# Fitting a nanobody to a charged face of Cse2/CasB

An arginine projects from a helix of Cse2/CasB, a type I-E CRISPR-associated protein from Oceanidesulfovibrio. Its long side chain ends in a flat, positively charged group that can pair with acids, donate hydrogen bonds or lie against a ring. Several acidic residues precede it along the chain, and a second helix nearby ends in a loop. This case follows a nanobody through rounds of side-chain swaps against that target, each made on the best design so far. Every structure and every effect on binding described here was computed, not measured.

Target sequence: MSNFGQYQNDTDFWEAVTEWRKRLDNDRGQRAELRRARTPVEIICSPAYQRGFVAHMAIKGFPLNADDIKRLAPAAGLLAHVNVFSGKSHFARQLAASNKGSQEVRDLRFKKLMAIEDTDELYLMLMRLIRYLDGSAHVKSLVRGVFWWNENTKRDWALNYYTA

Starting nanobody: QVQLVETGGGLVQAGGSLRLSCAASGSTSDLGFMGWFRQAPGKEREFVATINWDRGRTYYADSVKGRFTISRDNGKNMVYLQMHSLKPEDTAIYYCAAERKGDYSSPTPVDYWGQGTQVTVSS

A model of the two together, with the target as the first chain:
């Protein structure tokens, strides 16, 4: 149904995503528009997303179909909040390795994240977590997680969190 | 700086063929993609075809799939658009476009444009 299932195994796809995000640093208007969005629908309806991210990916050889456009919108919105592309650690491992606050507080926050089922709630929670990490995020695990927020993903994130 | 020069445009009858060429010169060491866009009178510039410089991956607009073929010669810094089964709807100014990898100062992946070459397809 979506093309993302195949694309996410292609190194060129991830290069295109990070290149888009880097170019966004040189368009403060588009970045601000994406950063203001409070819901995935606001991202989908945004010119910065449709004429920016979606068009960029098509030009790079990764055209997005309707399903891809819908499900990558929250990822694009979240990436507008990322300043530093962590290259090593899965996003859940980044959350576990933070030395901010007590382990009890960190673990409670992670349990709250794992309990989320609503896409709008997930979007806002992940936005706050990116800020908590000072804008640092592992792009691949974040985008995959948002695209497929299901039990397999939650298991993968829990493994990464509790083995950090 | 990179300069892009298109050649090969002209007048052709419907069903005919043309081959466009684009020569890239200047600081061409880190091209990301090259490709073709076109603009018909009164319309916005639209994507036609692109080729990734390093890996040769191609992508085509639906309107030209099966009729147009993009190719490259990295040794000569050339990109070609072979057009077959031309239709009056293909009438446009065709622009060569290029990305410079590693330089993200532009908000879009097209960093350089050619001056364009006219393709006119008569019925």
């Amino acid at each position: 149904m979506s093309n993302f299932g195949q694309y996410q195994n292609d190194t060129d796809f991830w290069e295109a995503v990070t290149e888009w995000r880097k170019r966004l640093d040189n368009d403060r208007g588009q970045r601000a528009e994406l950063r203001r969005a409070r819901t995935p629908v606001e991202i989908i309806c945004s010119p910065a997303y449709q004429r920016g991210f979606v068009a960029h990916m098509a030009i790079k050889g990764f055209p997005l179909n309707a399903d891809d456009i819908k499900r990558l919108a929250p990822a694009a919105g979240l990436l507008a909040h990322v300043n530093v592309f962590s290259g090593k650690s899965h996003f859940a491992r980044q959350l576990a390795a933070s030395n901010k606050g007590s382990q009890e507080v960190r673990d409670l926050r992670f349990k709250k994240l794992m309990a989320i089922e609503d896409t709008d709630e997930l979007y806002l929670m992940l936005m706050r977590l990116i800020r908590y990490l000072d804008g640092s995020a592992h792009v691949k695990s974040l985008v995959r997680g948002v695209f497929w927020w299901n039990e397999n993903t939650k298991r993968d994130w829990a493994l990464n969190y509790y083995t950090a | 700086q990179v300069q892009l020069v298109e050649t090969g445009g002209g007048l052709v009858q419907a069903g005919g063929s043309l081959r466009l060429s684009c020569a890239a010169s200047g600081s061409t060491s880190d091209l990301g993609f090259m490709g073709w866009f076109r603009q018909a009178p009164g319309k916005e510039r639209e994507f036609v075809a692109t080729i990734n410089w390093d890996r040769g991956r191609t992508y085509y607009a639906d309107s030209v799939k099966g009729r147009f073929t993009i190719s490259r010669d990295n040794g000569k810094n050339m990109v070609y658009l072979q057009m077959h089964s031309l239709k009056p709807e293909d009438t446009a100014i065709y622009y060569c476009a290029a990305e410079r990898k590693g330089d993200y100062s532009s908000p879009t992946p097209v960093d350089y444009w050619g001056q364009g070459t006219q393709v006119t397809v008569s019925s």

## CDR2 and the target's Asp12

Round 1 combined Thr50Asn and Arg57Ser in CDR2, the nanobody's second binding loop, and gave a far better predicted binder. The starting design could not be placed reliably on the target. Now Asn50 hydrogen-bonded to the backbone of the target's Ile59 and Lys60, at the end of a helix, and Ser57 to the target's Asp12. Compact polar side chains plausibly suited these partners, although neither swap could be credited alone. Both were carried forward.

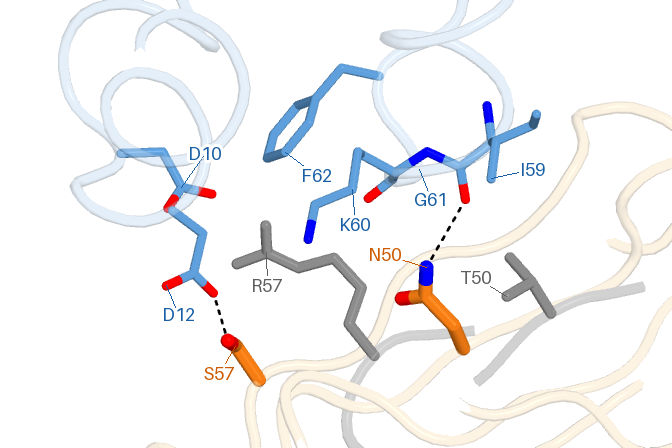
Thr50Asn and Arg57Ser are shown with old side chains in gray, new ones in orange and target residues, including Asp12, Ile59 and Lys60, in blue. Throughout, dashed lines are the polar contacts of just the one model drawn; only those that persist from model to model count as bonds in the text.

## The charges around the target's Glu19

Predicted binding was weaker in round 2, with Glu99Asp and Thr108Asp in CDR3. The binder's Glu99 had formed salt bridges with the target's Arg23 and Lys60 while lying near the like-charged Glu19. The shorter Asp99 stayed near that acid but bridged only to Lys60. Asp108 preserved a backbone hydrogen bond to Arg23, the binder's Asp111 gained a salt bridge to that arginine, and its Pro109 came away from Lys60. Lost reach at position 99 may have mattered, but the swaps were not separated, and neither was kept.

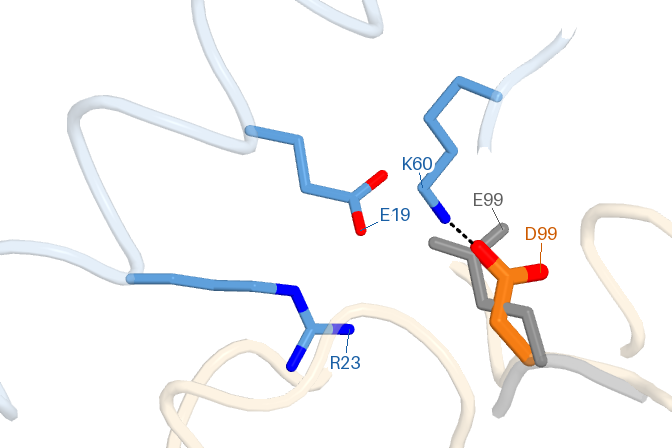
Glu99Asp is shown with the target's Glu19, Arg23 and Lys60.

Round 3 made Gly32Lys in CDR1, and computed binding went up. The glycine had made no lasting contact, whereas the lysine lay along the target's Glu19 and formed a salt bridge with it. A positive charge probably suited an acid that also had the binder's Glu99 close by. The binder's Phe33 gained contact with the target's Asp12, while Asn50 lost its bond to the target's Ile59. Lys32 joined the best design so far.

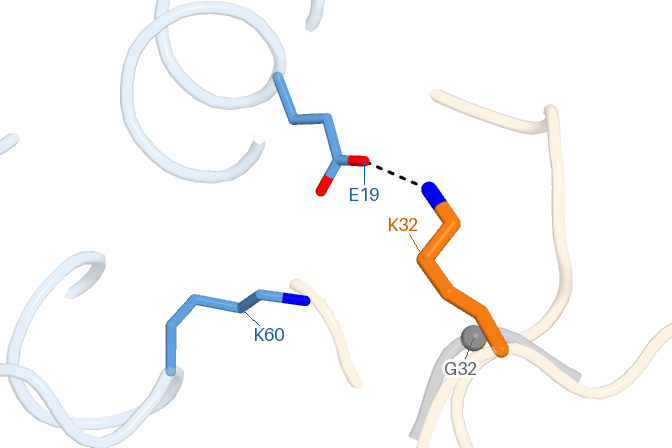
Gly32Lys appears beside the target's Glu19 and Lys60.

## CDR3 along the target's Arg23

Ser105Asn, in round 4, scored far below the best design so far. Serine and asparagine alike only brushed the target's Arg23 and Asn26, and elsewhere the binder's Arg55 lost its packing against the target's Thr11. These contacts did not explain so large a fall.

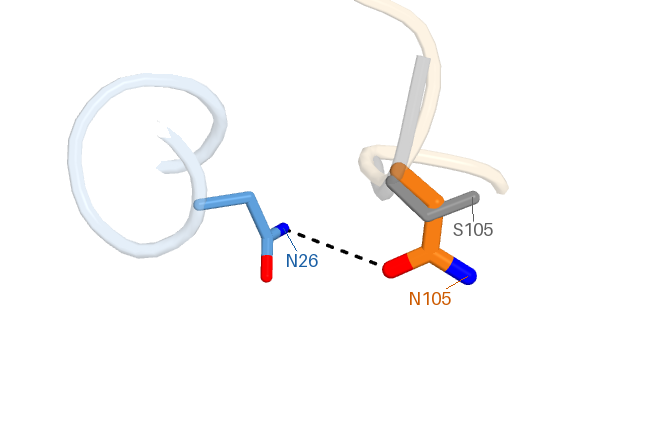
Ser105Asn is drawn with the target's Asn26.

Round 5 tried Pro107Leu, which made a poorer predicted binder. The proline had only grazed the target's Arg23, while the leucine rested against Arg23, Asp27 and Gln30. Again the binder's Arg55 parted from the target's Thr11. Hydrophobic contact with such polar neighbours may have offered too little to offset changes elsewhere, and proline was retained.

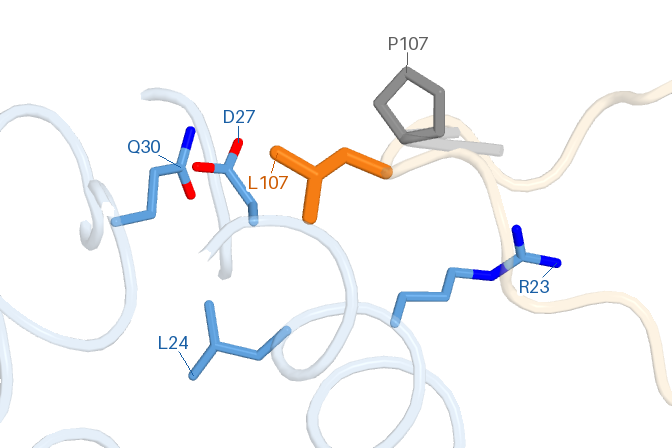
Pro107Leu is shown among the target's Arg23, Leu24, Asp27 and Gln30.

With Ser106Leu in round 6, computed binding went down sharply. Ser106 had made a backbone hydrogen bond to the target's Arg23, and the variant had no dependable placement on the target. Leucine carries the same backbone groups, so its bulk may have disturbed the loop shape that presented them. The serine stayed.

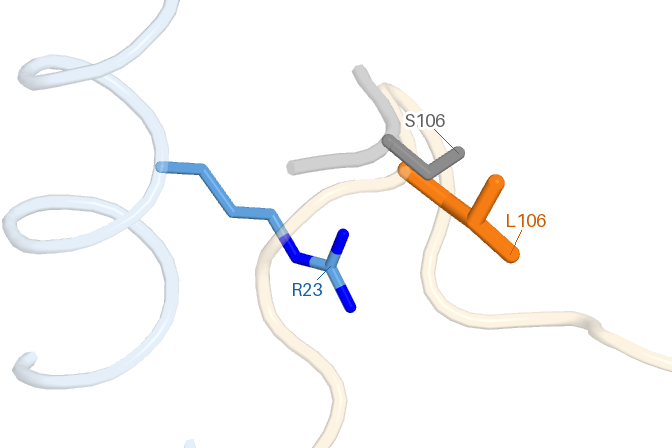
Ser106Leu appears next to the target's Arg23.

## The neighbours of the target's Asp12

Round 7 introduced Ser57Tyr, and predicted binding was far weaker. The serine had hydrogen-bonded to the target's Asp12, but with tyrosine no convincing complex emerged. Both residues have a hydroxyl, yet tyrosine holds it much farther from the backbone, perhaps too far for this partner. The result fitted a preference for a small residue here, and Ser57 remained.

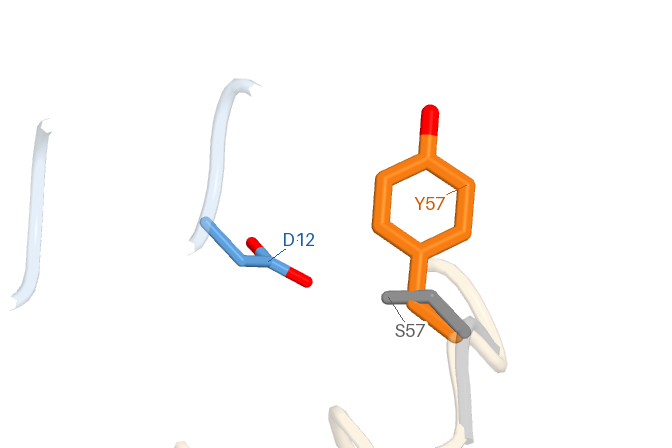
Ser57Tyr is laid onto the earlier design's pose beside the target's Asp12.

Asn52Asp gave a far poorer predicted binder in round 8 and was discarded. The binder's Asn52 had also hydrogen-bonded to the target's Asp12, and the variant could not be positioned with any certainty. Aspartate is nearly the same size as asparagine, but trades a hydrogen-bond donor for a negative charge. Repulsion between the acids was the likely cause.

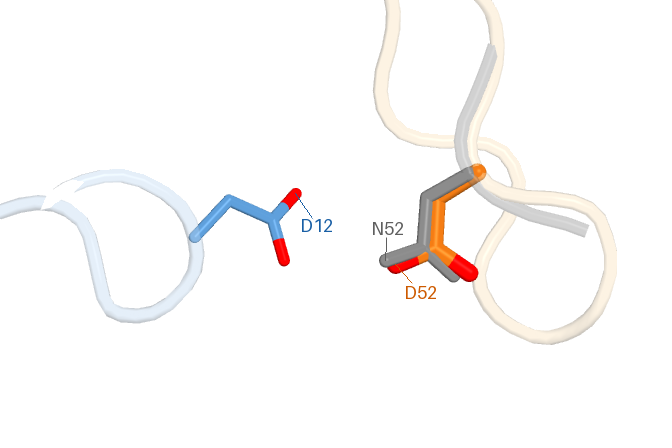
Asn52Asp is overlaid on the earlier design's pose with the target's Asp12.

## CDR3's acids and the target's basic residues

In round 9, Asp103Phe scored far below the best design so far. Asp103 had made a backbone hydrogen bond to the target's Arg23, and the variant lacked a well-defined binding position. As at position 106, a large hydrophobic group may have upset a stretch of loop that bound through its main chain. The swap was dropped.

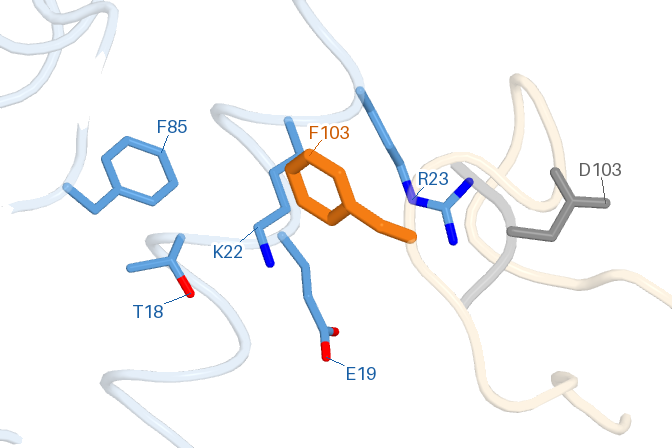
Asp103Phe is laid onto the earlier design's pose near the target's Thr18, Glu19, Lys22, Arg23 and Phe85.

Round 10 paired Glu99Lys with Ser105Asn, and computed binding fell steeply. No trustworthy arrangement of the proteins remained. Lysine put a positive charge where Glu99 had bridged the target's Arg23 and Lys60, which would be expected to repel both. However, the swap at the lightly touching Ser105 had been very damaging alone, so the cost of the charge reversal could not be isolated. Neither was kept.

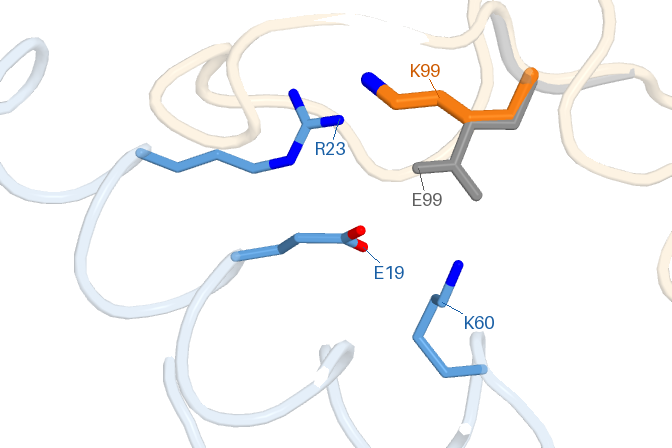
Glu99Lys is superimposed on the earlier design's pose with the target's Glu19, Arg23 and Lys60.

## Rings and charges across the acidic stretch

Tyr59Arg and Tyr104Ile together made a far poorer predicted binder in round 11. The binder's Tyr59 had hydrogen-bonded to the target's Asp10 and Asp12 while lying against them, Gly61 and Phe62. Arginine instead formed a salt bridge with Asp10, bonded to the Gly61 backbone and leaned on the target's Tyr7 and Phe62. Ile104 kept the tyrosine's contact with the target's Lys22 and Arg23 and its backbone bond to Asn26, but no longer reached Glu19.

The changes spread further. The binder's Phe33 and Asn50 lost their hold on the target's Lys60, and its Lys32 stopped packing against Glu19 and came near the like-charged Lys60. The broad rings may have helped seat the whole interface, and both were retained.

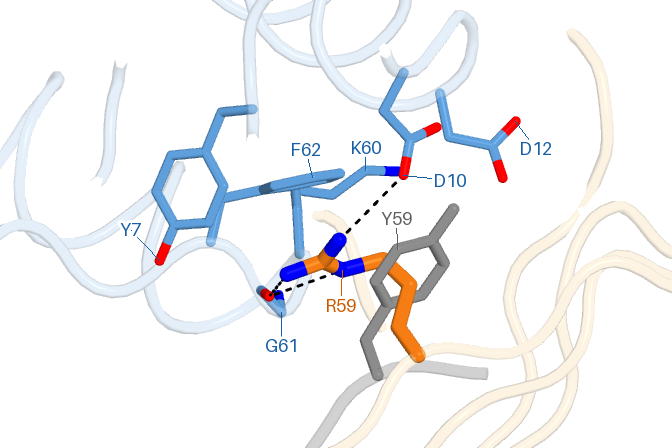
Tyr59Arg is shown with the target's Tyr7, Asp10, Asp12, Lys60, Gly61 and Phe62.

Round 12 combined Lys32Leu and Arg55Gly, and predicted binding was much weaker. Lys32 had paired with the target's Glu19, while Arg55 had bridged to the target's Asp12 and Glu15 and rested on Thr11. Without them, the nanobody's position became uncertain. Removing positive charges opposite this acidic stretch was a plausible cause, though each swap's share was unknown. Both were set aside.

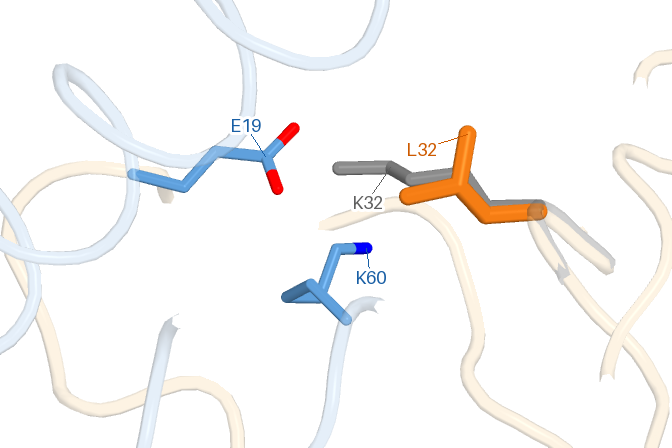
Lys32Leu is laid onto the earlier design's pose beside the target's Glu19 and Lys60.

Asn52Tyr, in round 13, scored above the best design so far and was carried forward. Where asparagine had hydrogen-bonded to the target's Asp12, tyrosine lay against that residue and reached across to bond with the backbone of the target's Lys60. Some contacts lapsed: the packing of the binder's Lys32 and Phe33 against the target's Glu19 and Asp12, respectively, and the backbone bond from Asp103 to the target's Arg23. An uncharged ring linking the two parts of the site apparently outweighed these losses, without the repulsion suspected for aspartate.

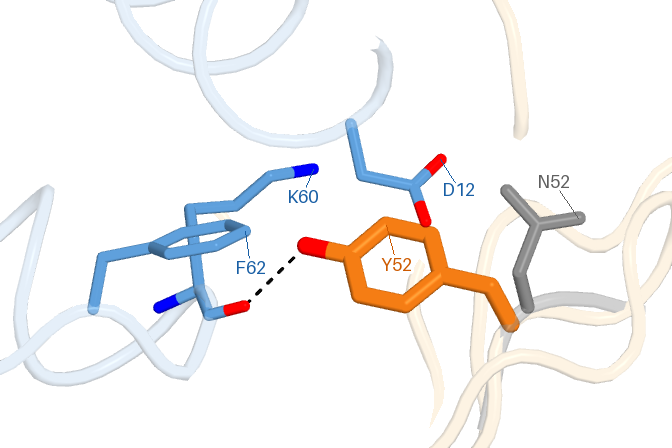
Asn52Tyr is drawn with the target's Asp12, Lys60 and Phe62.

## From the target's Arg23 to its Lys60

Round 14 repeated Pro107Leu, now alongside Tyr52, and computed binding was about unchanged. In place of proline's glancing contact with the target's Arg23, leucine settled against the target's Asp27, and the binder's Asp103 regained its backbone bond to Arg23. The penalty seen in round 5 thus seemed to depend on the rest of the design. The added packing brought no gain in either setting, and proline stayed.

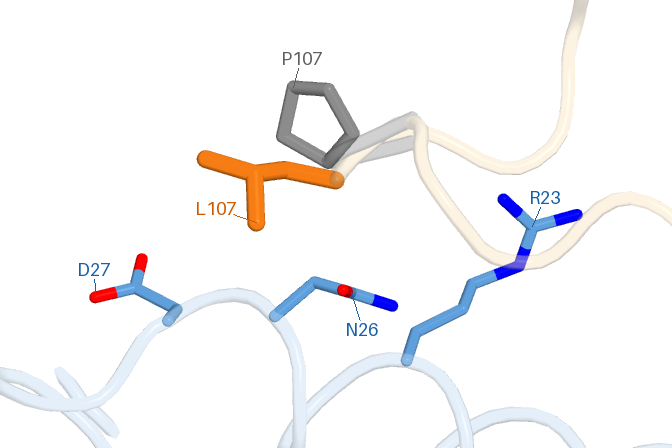
Pro107Leu appears with the target's Arg23, Asn26 and Asp27.

Predicted binding was far weaker with Phe33Leu and Asn50Asp in round 15. Phe33 had pressed against the target's Lys60 and Asn50 had bonded to its backbone, but the variant gave no reliable complex. Aspartate cannot normally donate a hydrogen bond to the carbonyls exposed at a helix end, and leucine offers less flat surface than phenylalanine. Either change could have been responsible, and neither was adopted.

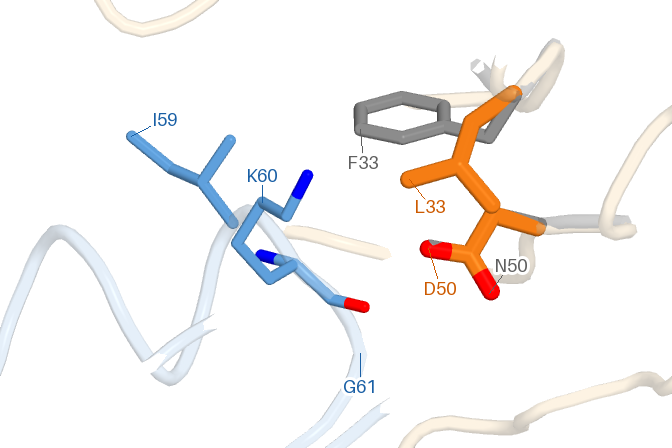
Asn50Asp and Phe33Leu are overlaid on the earlier design's pose with the target's Ile59, Lys60 and Gly61.

Thr108Asn scored about level with the best design so far in round 16 and was not kept. Threonine's backbone hydrogen bond to the target's Arg23 gave way to a faint touch, and the binder's Lys32 lost its salt bridge to the target's Glu19. Neither contact therefore appeared indispensable in this setting.

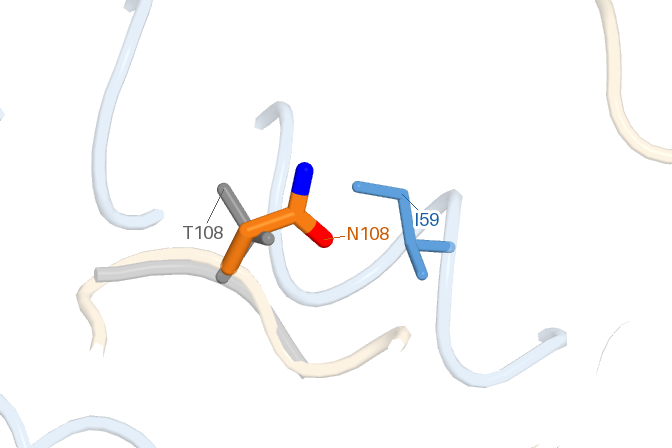
Thr108Asn is shown near the target's Ile59.

Round 17 joined Pro107Leu and Thr108Asn, and predicted binding again held roughly steady. Leucine extended proline's slight contact into packing across the target's Arg23, Leu24, Asp27 and Gln30. Asn108 lacked threonine's backbone bond and only skimmed the target's Arg23 and Ile59, while the binder's Asp103 recovered its bond to Arg23. This part of CDR3 seemed able to exchange contacts with little net effect, and the pair was not carried forward.

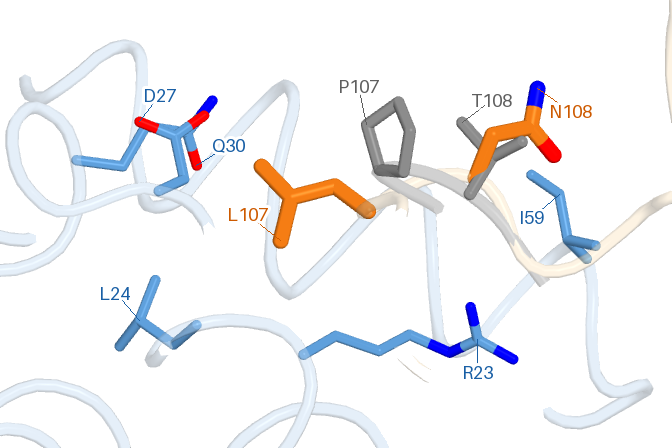
Pro107Leu and Thr108Asn are drawn with the target's Arg23, Leu24, Asp27, Gln30 and Ile59.

## The target's loops at Asp10 and Phe62

Round 18 made Tyr59Arg alone, and computed binding went far down. Arginine replaced tyrosine's hydrogen bonds to the target's Asp10 and Asp12 with salt bridges. It still packed against Asp12, Gly61 and Phe62, though no longer against Asp10, and the binder's Lys32 regained packing with the target's Glu19. Complementary charge was evidently not enough. A rigid ring probably fitted these loops better than a flexible chain whose charge is costly to remove from water, so Tyr59 remained.

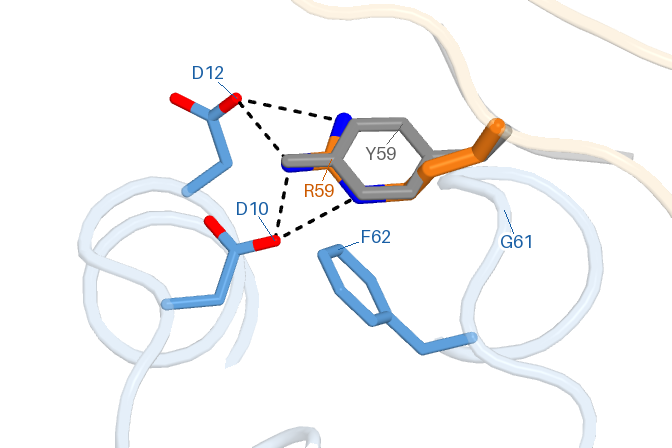
Tyr59Arg is shown among the target's Asp10, Asp12, Gly61 and Phe62.

## The interface as a whole

The best design overall came from round 13 and carried Gly32Lys, Thr50Asn, Asn52Tyr and Arg57Ser. It was a far better predicted binder than the starting nanobody, and its interface was modelled with confidence.

Final nanobody: QVQLVETGGGLVQAGGSLRLSCAASGSTSDLKFMGWFRQAPGKEREFVANIYWDRGSTYYADSVKGRFTISRDNGKNMVYLQMHSLKPEDTAIYYCAAERKGDYSSPTPVDYWGQGTQVTVSS

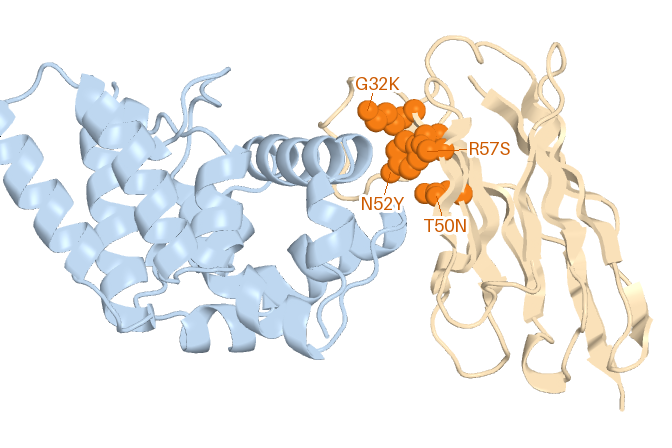
The final complex is shown with the target in pale blue, the binder in pale orange and the side chains that differ from the start as orange spheres.

Opposite the target's acids, the predictions favored a mixture of positive and neutral side chains. The binder's Lys32 paired with the target's Glu15 and Glu19, and its Arg55 with Asp12 and Glu15. Close around the target's Asp12, they favored tyrosines at binder positions 52 and 59, which supplied both packing and hydrogen bonds, and a small hydroxyl side chain at 57.

At the target's second helix and the loop after it, the favored design placed a neutral amide, Asn50, against the backbone. Its Phe33, Pro109 and framework residues Phe37 and Phe47 provided nonpolar cover. In CDR3, the long acid Glu99 linked the target's Arg23 and Lys60, the ring of Tyr104 lay along the target's Glu19, Lys22 and Arg23, and backbone bonds at positions 106 and 108 held the arginine.

The predictions argued against an acid at binder position 52, a bulky residue at 57, arginine at 59, and the larger side chains tried at 103, 105 and 106. Less directly, paired swaps warned against removing the positive charges at 32 and 55, shortening or reversing the acid at 99, and combining leucine at 33 with an acid at 50. Extra packing at 107 earned nothing. Overall, they favored matching the target's charges while preserving the aromatic packing and backbone hydrogen bonds between them.